# Designing a minibinder for phosphopantetheine adenylyltransferase

The target was phosphopantetheine adenylyltransferase from Mollicutes.

Target sequence: MKRAIYPGSFDPFHEGHLNILLKASKLFDEVIIVITKNIAKNSNPDLKSRVDKIKLMTKDIKNVKIEINENQLTAEFAKNRDVQYVVRGIRDAQTLEYEIELNDGNKSLFKDLETVLFLSDNENRKISSSLLKEIEKYKNKEN

Starting binder: MIDIREFMAKFYQGSEEEQEKAVRELIELARYAKEKGKKEELRAAEMILYEILADSDDDAEEIRDVLRELRQ

The two are predicted to dock like this:
Amino acid sequence: MKRAIYPGSFDPFHEGHLNILLKASKLFDEVIIVITKNIAKNSNPDLKSRVDKIKLMTKDIKNVKIEINENQLTAEFAKNRDVQYVVRGIRDAQTLEYEIELNDGNKSLFKDLETVLFLSDNENRKISSSLLKEIEKYKNKEN
Amino acid sequence: MIDIREFMAKFYQGSEEEQEKAVRELIELARYAKEKGKKEELRAAEMILYEILADSDDDAEEIRDVLRELRQ
Repeated sequence: MKRAIYPGSFDPFHEGHLNILLKASKLFDEVIIVITKNIAKNSNPDLKSRVDKIKLMTKDIKNVKIEINENQLTAEFAKNRDVQYVVRGIRDAQTLEYEIELNDGNKSLFKDLETVLFLSDNENRKISSSLLKEIEKYKNKEN
Repeated sequence: MIDIREFMAKFYQGSEEEQEKAVRELIELARYAKEKGKKEELRAAEMILYEILADSDDDAEEIRDVLRELRQ
């Protein structure tokens, strides 16, 4: 049985994440969506809302489950569950460089952990571009 | 010595301001570790920075630049 983790903050989970998850679900017997928990005492933690949105968007995918990562590195989380694959999406060449470094670090903690990179479909890369454009608007508006 | 699990637990529980401060302190510790040749401490800091980069939203450029600097 080949299981993979798909880690992220998923705040919020969106079509780009779903695109990568669908590719992973076709390759692995099970994919564990791993949500990084952010609990701030003075903010309204919305973990339930993130979980509910993922459940809604993935309800037709039968081999997916959701877990929470409260305090572990990705490789440690995978090792504790004996999961040998981590799924990530990649949108550009700059991201690939950092994925190589992350993979090196992960293998130093869990030698048998393999990173599987899926290329985002073109439409889903536009979602990321829109986010970056929005951030630039805020920065430029202050000048 | 960086306790990775302790760092990640505090980081995930922190406010946005507390997270930003923790990242800045981690970067300074990583630079110091590199300067002093503390290889294990540098590696631990890099692993945390890569994990934060992989999970981050919008301030990834600074972390990317620092990680590139540390590799030199």

All structures and binding effects described here were computed, and none were measured.

## 1. Y12H/M47T/D57Y/D58T

In the starting binder, our first reference, Tyr12 on helix 1 lay against target Thr36, Glu70 and Asn71, and Met47 on helix 3 against target Leu109. Loop residues Asp57 and Asp58 only grazed the target. According to the prediction, these substitutions weakened the binder's hold. No reliable pose emerged, though shrinking two packing side chains plausibly contributed.

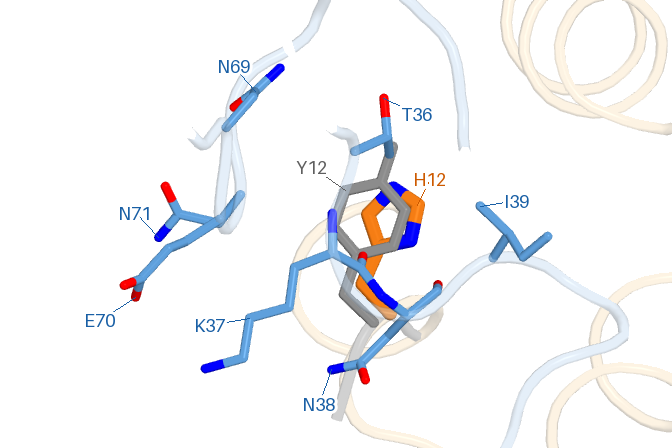
Y12H near target Thr36, Glu70 and Asn71, with the old side chain gray, the new one orange and target residues blue. Dashes in these pictures mark polar contacts in a single prediction; the text counts only contacts that most of the models share.

## 2. D58W/L67W/R68T

Binder Asp58 brushed target Leu131. On helix 4, Leu67 brushed target Tyr98 and Arg68 formed a salt bridge with target Glu97. The predicted binding call was a loss. The variant could not be placed confidently, leaving the added bulk and the removed charges as possible causes.

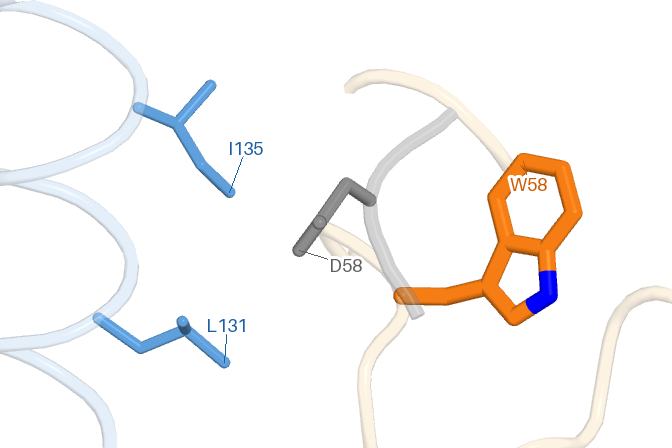
D58W near target Leu131 and Ile135, with the variant superposed on the reference pose.

## 3. M8I/A54L/D58E/L67V

Binder Met8 rested on target Leu73, while Ala54, Asp58 and Leu67 made only glancing contacts. The variant showed reduced predicted binding and no dependable pose. Binder Leu54 may have lacked room beside target Arg88 and Leu102.

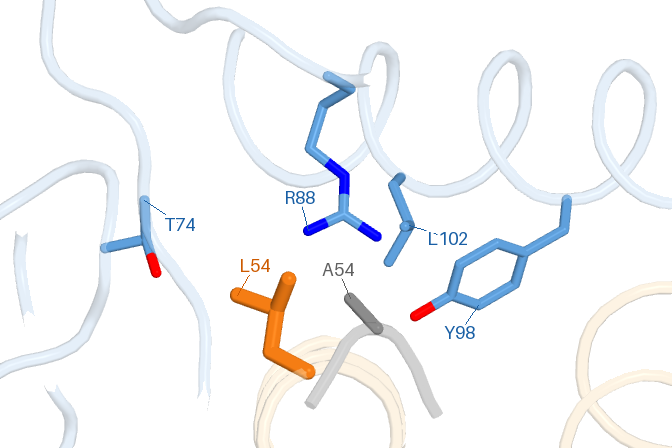
A54L among target Thr74, Arg88, Tyr98 and Leu102.

## 4. Q13W/R64Y/R71Y

Binder Gln13 skimmed target Ile39 and Ala40, Arg64 leaned on target Tyr98, and Arg71 paired with target Glu97. With these substitutions, predicted affinity held about level, and the reference stayed. Binder Trp13 reached target Leu47, Ile68 and Glu70, and Tyr64 hydrogen-bonded to target Glu97. However, the pose shifted, and the position 71 salt bridge and other contacts disappeared, so gains and losses may have cancelled.

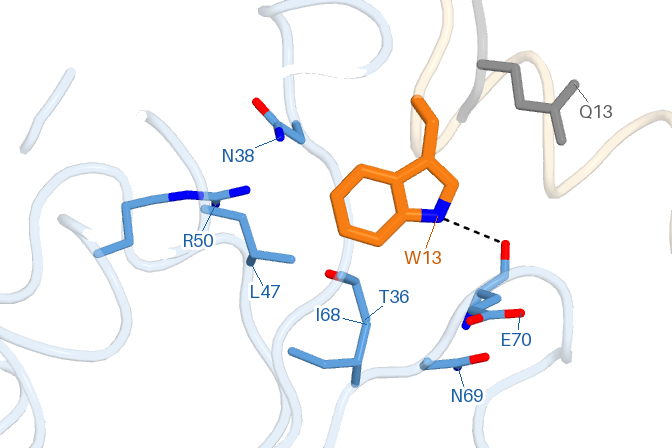
Q13W near target Leu47, Ile68 and Glu70.

## 5. M8I/Q13N/D55I

Binder Met8 touched target Leu73, Gln13 sat at the interface's edge, and Asp55 on helix 3 hydrogen-bonded to target Ser9 and Thr36. The predicted verdict was a large gain, and this variant became the reference.

Binder Ile8 kept the contact with target Leu73, and Asn13 hydrogen-bonded to target Lys37. Binder Ile55 packed against target Gly8 and Thr36 while its backbone bonded to target Ser9, and binder Asp58 gained a salt bridge to target Arg91. Burying isoleucine avoids the cost of stripping water from a carboxylate, a plausible benefit, although no substitution was tested alone.

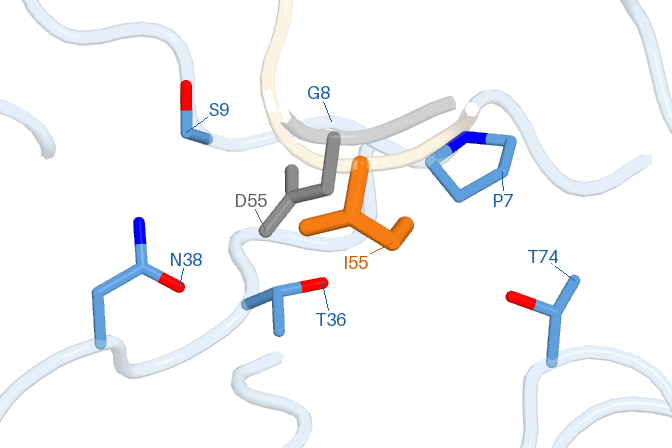
D55I beside target Gly8, Ser9 and Thr36.

## 6. Y12T/I55Q/D58H

Binder Tyr12 covered target Thr36, Glu70 and Asn71, Ile55 sat against target Gly8 and Thr36, and Asp58 paired with target Arg91. The prediction made this variant much worse at holding the target. Binder Thr12 bonded to the backbone of target Glu70, and His58 to target Arg88 and Glu99, but Gln55 lost target Gly8 and Ser9. The new hydrogen bonds apparently could not repay the lost packing.

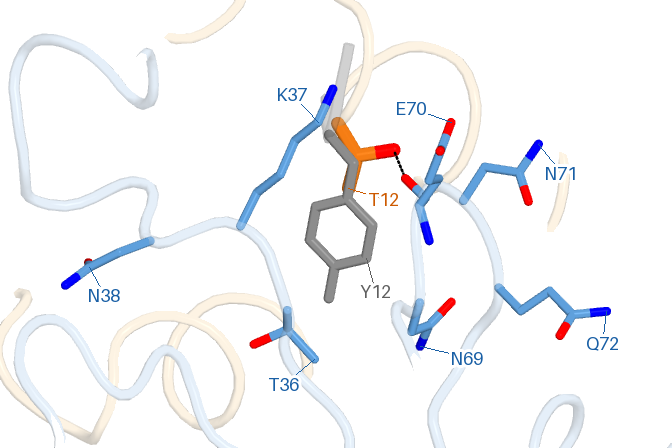
Y12T near target Thr36, Glu70 and Asn71.

## 7. A9W/N13D/R71K

Binder Ala9 touched target Asn71, Asn13 bonded to target Lys37, and Arg71 paired with target Glu97. The computed binding call was a loss. Binder Trp9 found no additional partner, Asp13 made no lasting contact, and Lys71 switched to target Glu101. Binder Asp58 also let go of target Arg91. These rearrangements did not point to a single cause.

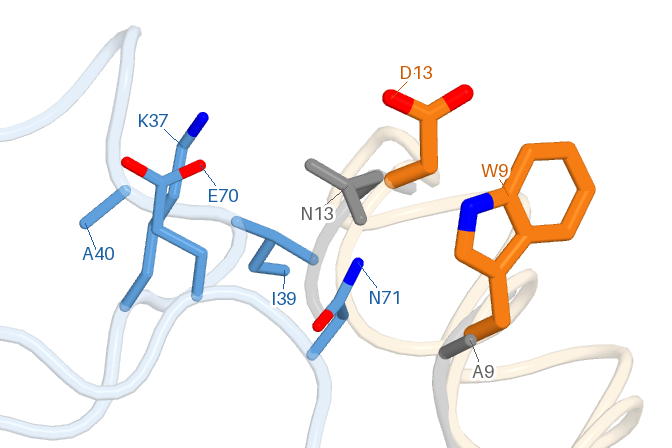
N13D and A9W near target Lys37 and Asn71.

## 8. R5S/K39E/M47Y/S56N

Binder Arg5 formed a salt bridge with target Glu76, and Met47 touched target Gly105 and Leu109. Binder Lys39 and Ser56 had no stable partners. The variant showed improved predicted binding and became the reference.

Binder Tyr47 spread across target Leu73, Leu102, Gly105, Asn106 and Leu109, and hydrogen-bonded to Asn106. A ring with a polar tip suits such a largely nonpolar patch, making it the likeliest contributor. Binder Ser5 hydrogen-bonded to target Glu76, while Glu39 and Asn56 added little contact.

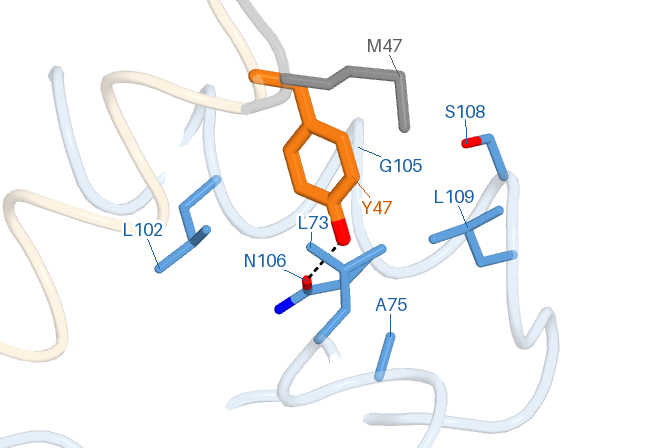
M47Y against target Leu73, Leu102, Gly105, Asn106 and Leu109.

## 9. E16V/Y47F/E51L

Binder Glu16 grazed target Ala40, Tyr47 bonded to target Asn106, and Glu51 on helix 3 bonded to both the side chain and backbone of target Thr74. With these substitutions, predicted affinity fell sharply, and no credible pose remained. Neither phenylalanine nor leucine can make those side-chain hydrogen bonds, which may explain the decline.

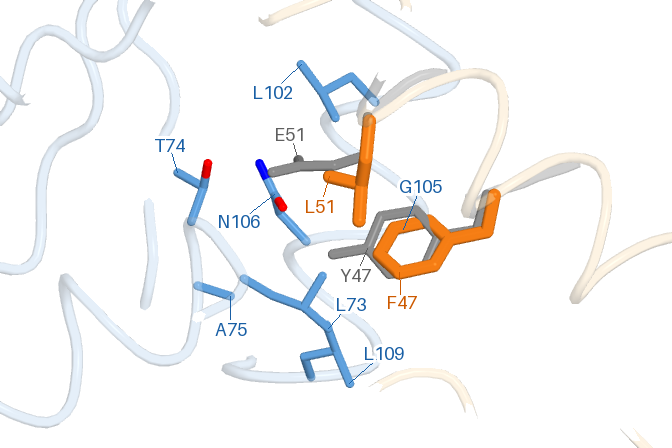
Y47F and E51L near target Leu73, Thr74 and Asn106.

## 10. Y12T/E51K/D58N

Binder Tyr12 lay on target Thr36, Asn38 and Asn71, Glu51 held target Thr74, and Asp58 paired with target Arg91. The predicted verdict was a large loss, without a trustworthy pose. Lysine cannot accept a backbone amide's hydrogen bond as glutamate can, though losing the binder's Tyr12 ring could have mattered as much.

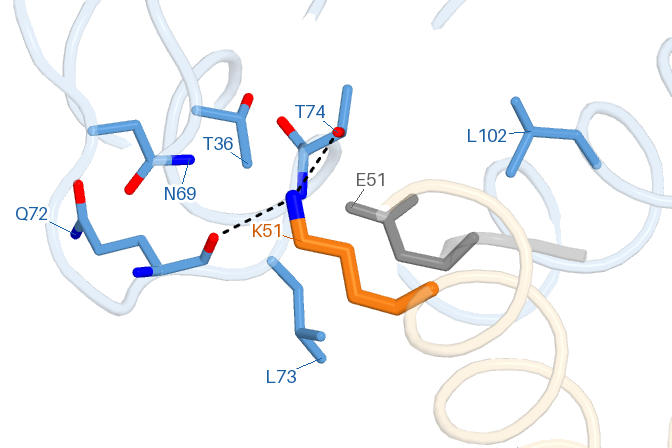
E51K near target Gln72, Leu73 and Thr74.

## 11. D58H/R64K/V66G

Binder Asp58 paired with target Arg91, Arg64 leaned on target Tyr98, and Val66 had no regular partner. According to the prediction, this variant held the target better, and it became the reference.

Binder His58 packed against target Thr95, Tyr98 and Glu99 and hydrogen-bonded to Glu99. Binder Lys64 stayed on target Tyr98, and Gly66 remained clear of the target. Histidine offers both a flat surface and a hydrogen-bond donor, perhaps outweighing the salt bridge. It had also appeared in variant 6, where the accompanying substitutions may have masked any benefit.

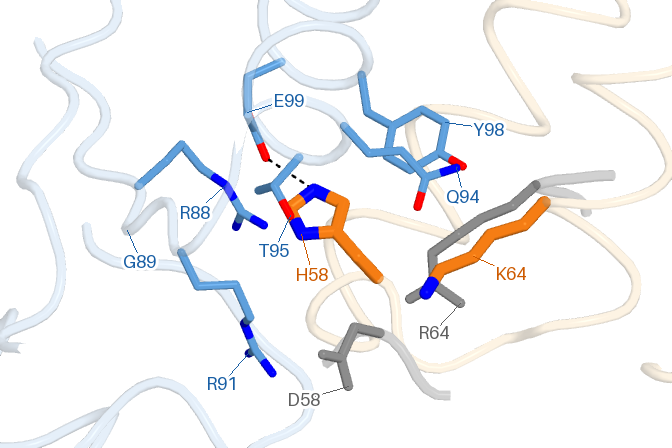
D58H and R64K near target Arg91, Thr95, Tyr98 and Glu99.

## 12. A9G/Q19E/L53I/K64N

Binder Ala9 touched target Asn71, Gln19 on helix 2 bonded to target Asn38, and Leu53 and Lys64 rested on target Tyr98. The predicted binding call was a heavy loss. Binder Glu19 gained a salt bridge to target Lys37, but Ile53 and Asn64 only skimmed target Tyr98. Binder positions 4, 5, 8 and 9 all lost contacts, suggesting that helix 1 had loosened.

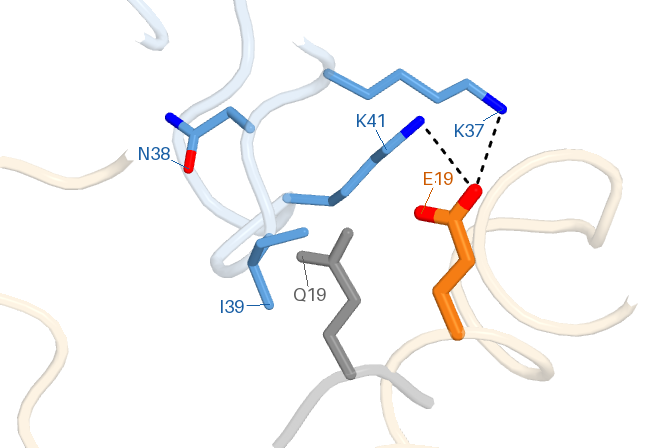
Q19E near target Lys37 and Asn38.

## 13. G14S/E20Q/K38D

Binder Gly14, in a loop, brushed target Asn38 and Ile39, while Glu20 and Lys38 had no persistent contacts. The variant showed essentially unchanged predicted binding, so the reference stayed. Binder Ser14 remained peripheral, and the other two still made no contact, which probably explains the tolerance.

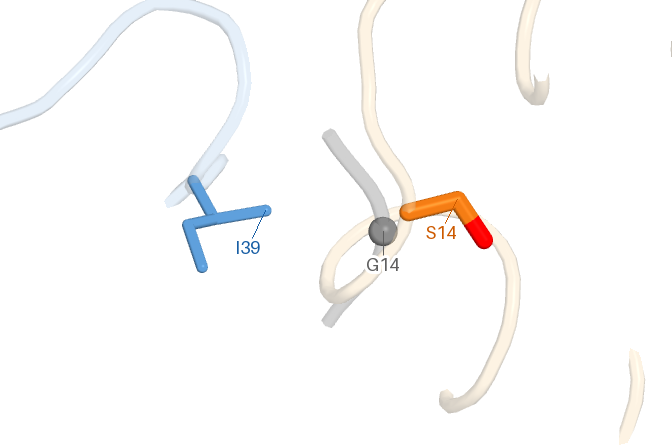
G14S beside target Ile39.

## 14. I8W/A9K/D59H

Binder Ile8 rested on target Gln72 and Leu73, Ala9 touched target Asn71, and Asp59 had no steady partner. With these substitutions, predicted affinity dropped steeply. Binder Trp8 added hydrogen bonds to the target backbone, Lys9 stayed on target Asn71, and His59 remained free. Elsewhere, binder Ile55 loosened from target Ser9, and Asp57 lost its bond to target His17. Extra bulk on helix 1 may have disturbed those distant contacts.

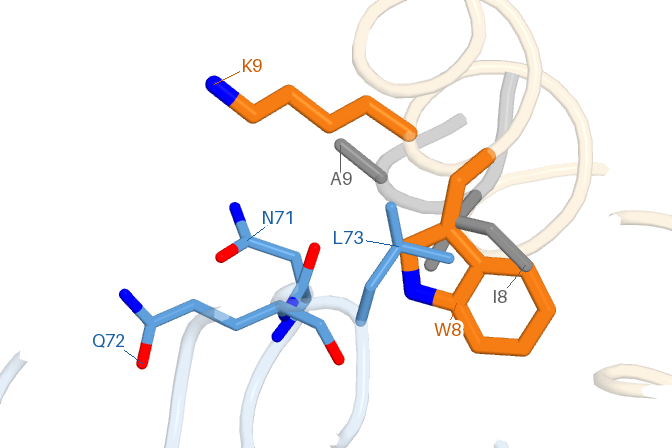
I8W and A9K against target Asn71, Gln72 and Leu73.

## 15. Y47M/L53M/I55H/N56Q

Binder Tyr47 covered the patch around target Asn106, Leu53 touched target Tyr98, Ile55 nestled against target Pro7, Gly8, Ser9 and Thr36, and Asn56 grazed target Ser9. The predicted verdict was a large loss. The pose shifted, and although binder Met53 kept its partner, Met47 retained only target Leu109, His55 only target Thr36, and Gln56 nothing. Two packing anchors had seemingly been weakened together.

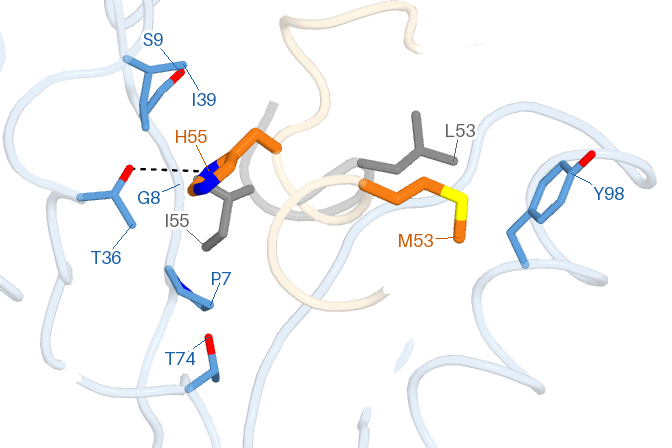
I55H and L53M near target Gly8, Ser9, Thr36 and Tyr98.

## 16. I4E/Y47F/L53F/I55N

Binder Ile4 touched target Leu73, Tyr47 bonded to target Asn106, Leu53 lay on target Tyr98, and Ile55 packed beside target Gly8. The prediction made this variant worse at holding the target. Binder Phe47 and Phe53 preserved their packing, but the bond to target Asn106 vanished and binder Glu4 hardly reached target Leu73. Binder Asn55 traded packing for hydrogen bonds to target Thr74 and Arg88. Polar side chains probably suited positions 4 and 55 poorly.

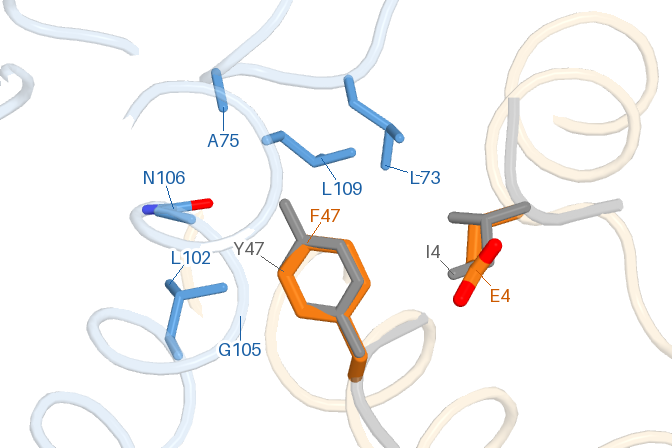
Y47F and I4E near target Leu73, Asn106 and Leu109.

## What the predictions favored

The best design was variant 11, which combined the substitutions of variants 5, 8 and 11. It had a confidently modelled interface and far better predicted binding than the start.

Final binder: MIDISEFIAKFYNGSEEEQEKAVRELIELARYAKEKGKEEELRAAEYILYEILAINDHDAEEIKDGLRELRQ

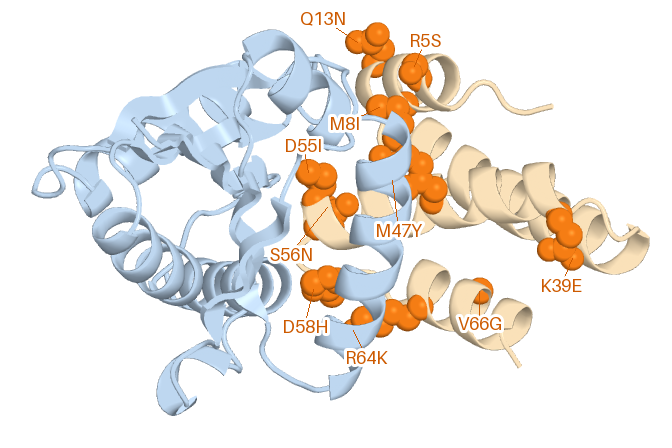
The final complex, with the target pale blue, the binder pale orange and side chains that differ from the start as orange spheres.

Because substitutions came in groups, preferences at single positions remained inferences. On binder helix 3, the predictions favored tyrosine at 47 for the target's leucine-rich patch and Asn106, glutamate at 51 for target Thr74, and nonpolar isoleucine at 55 against target Pro7 to Ser9 and Thr36. Binder Tyr50, Leu53, His58 and Lys64 gathered around target Tyr98, with His58 also bonding to target Glu99. On helix 1, the predictions favored isoleucines at 4 and 8 over target Leu73, and tyrosine at 12 against target Thr36 and Asn71.

They disfavored variants with polar residues at binder position 55, smaller residues at 12, bulky ones at 8, 9 or 54, or no hydrogen-bonding side chain at 47 or 51. Above all, new hydrogen bonds and salt bridges were seldom predicted to compensate for lost packing.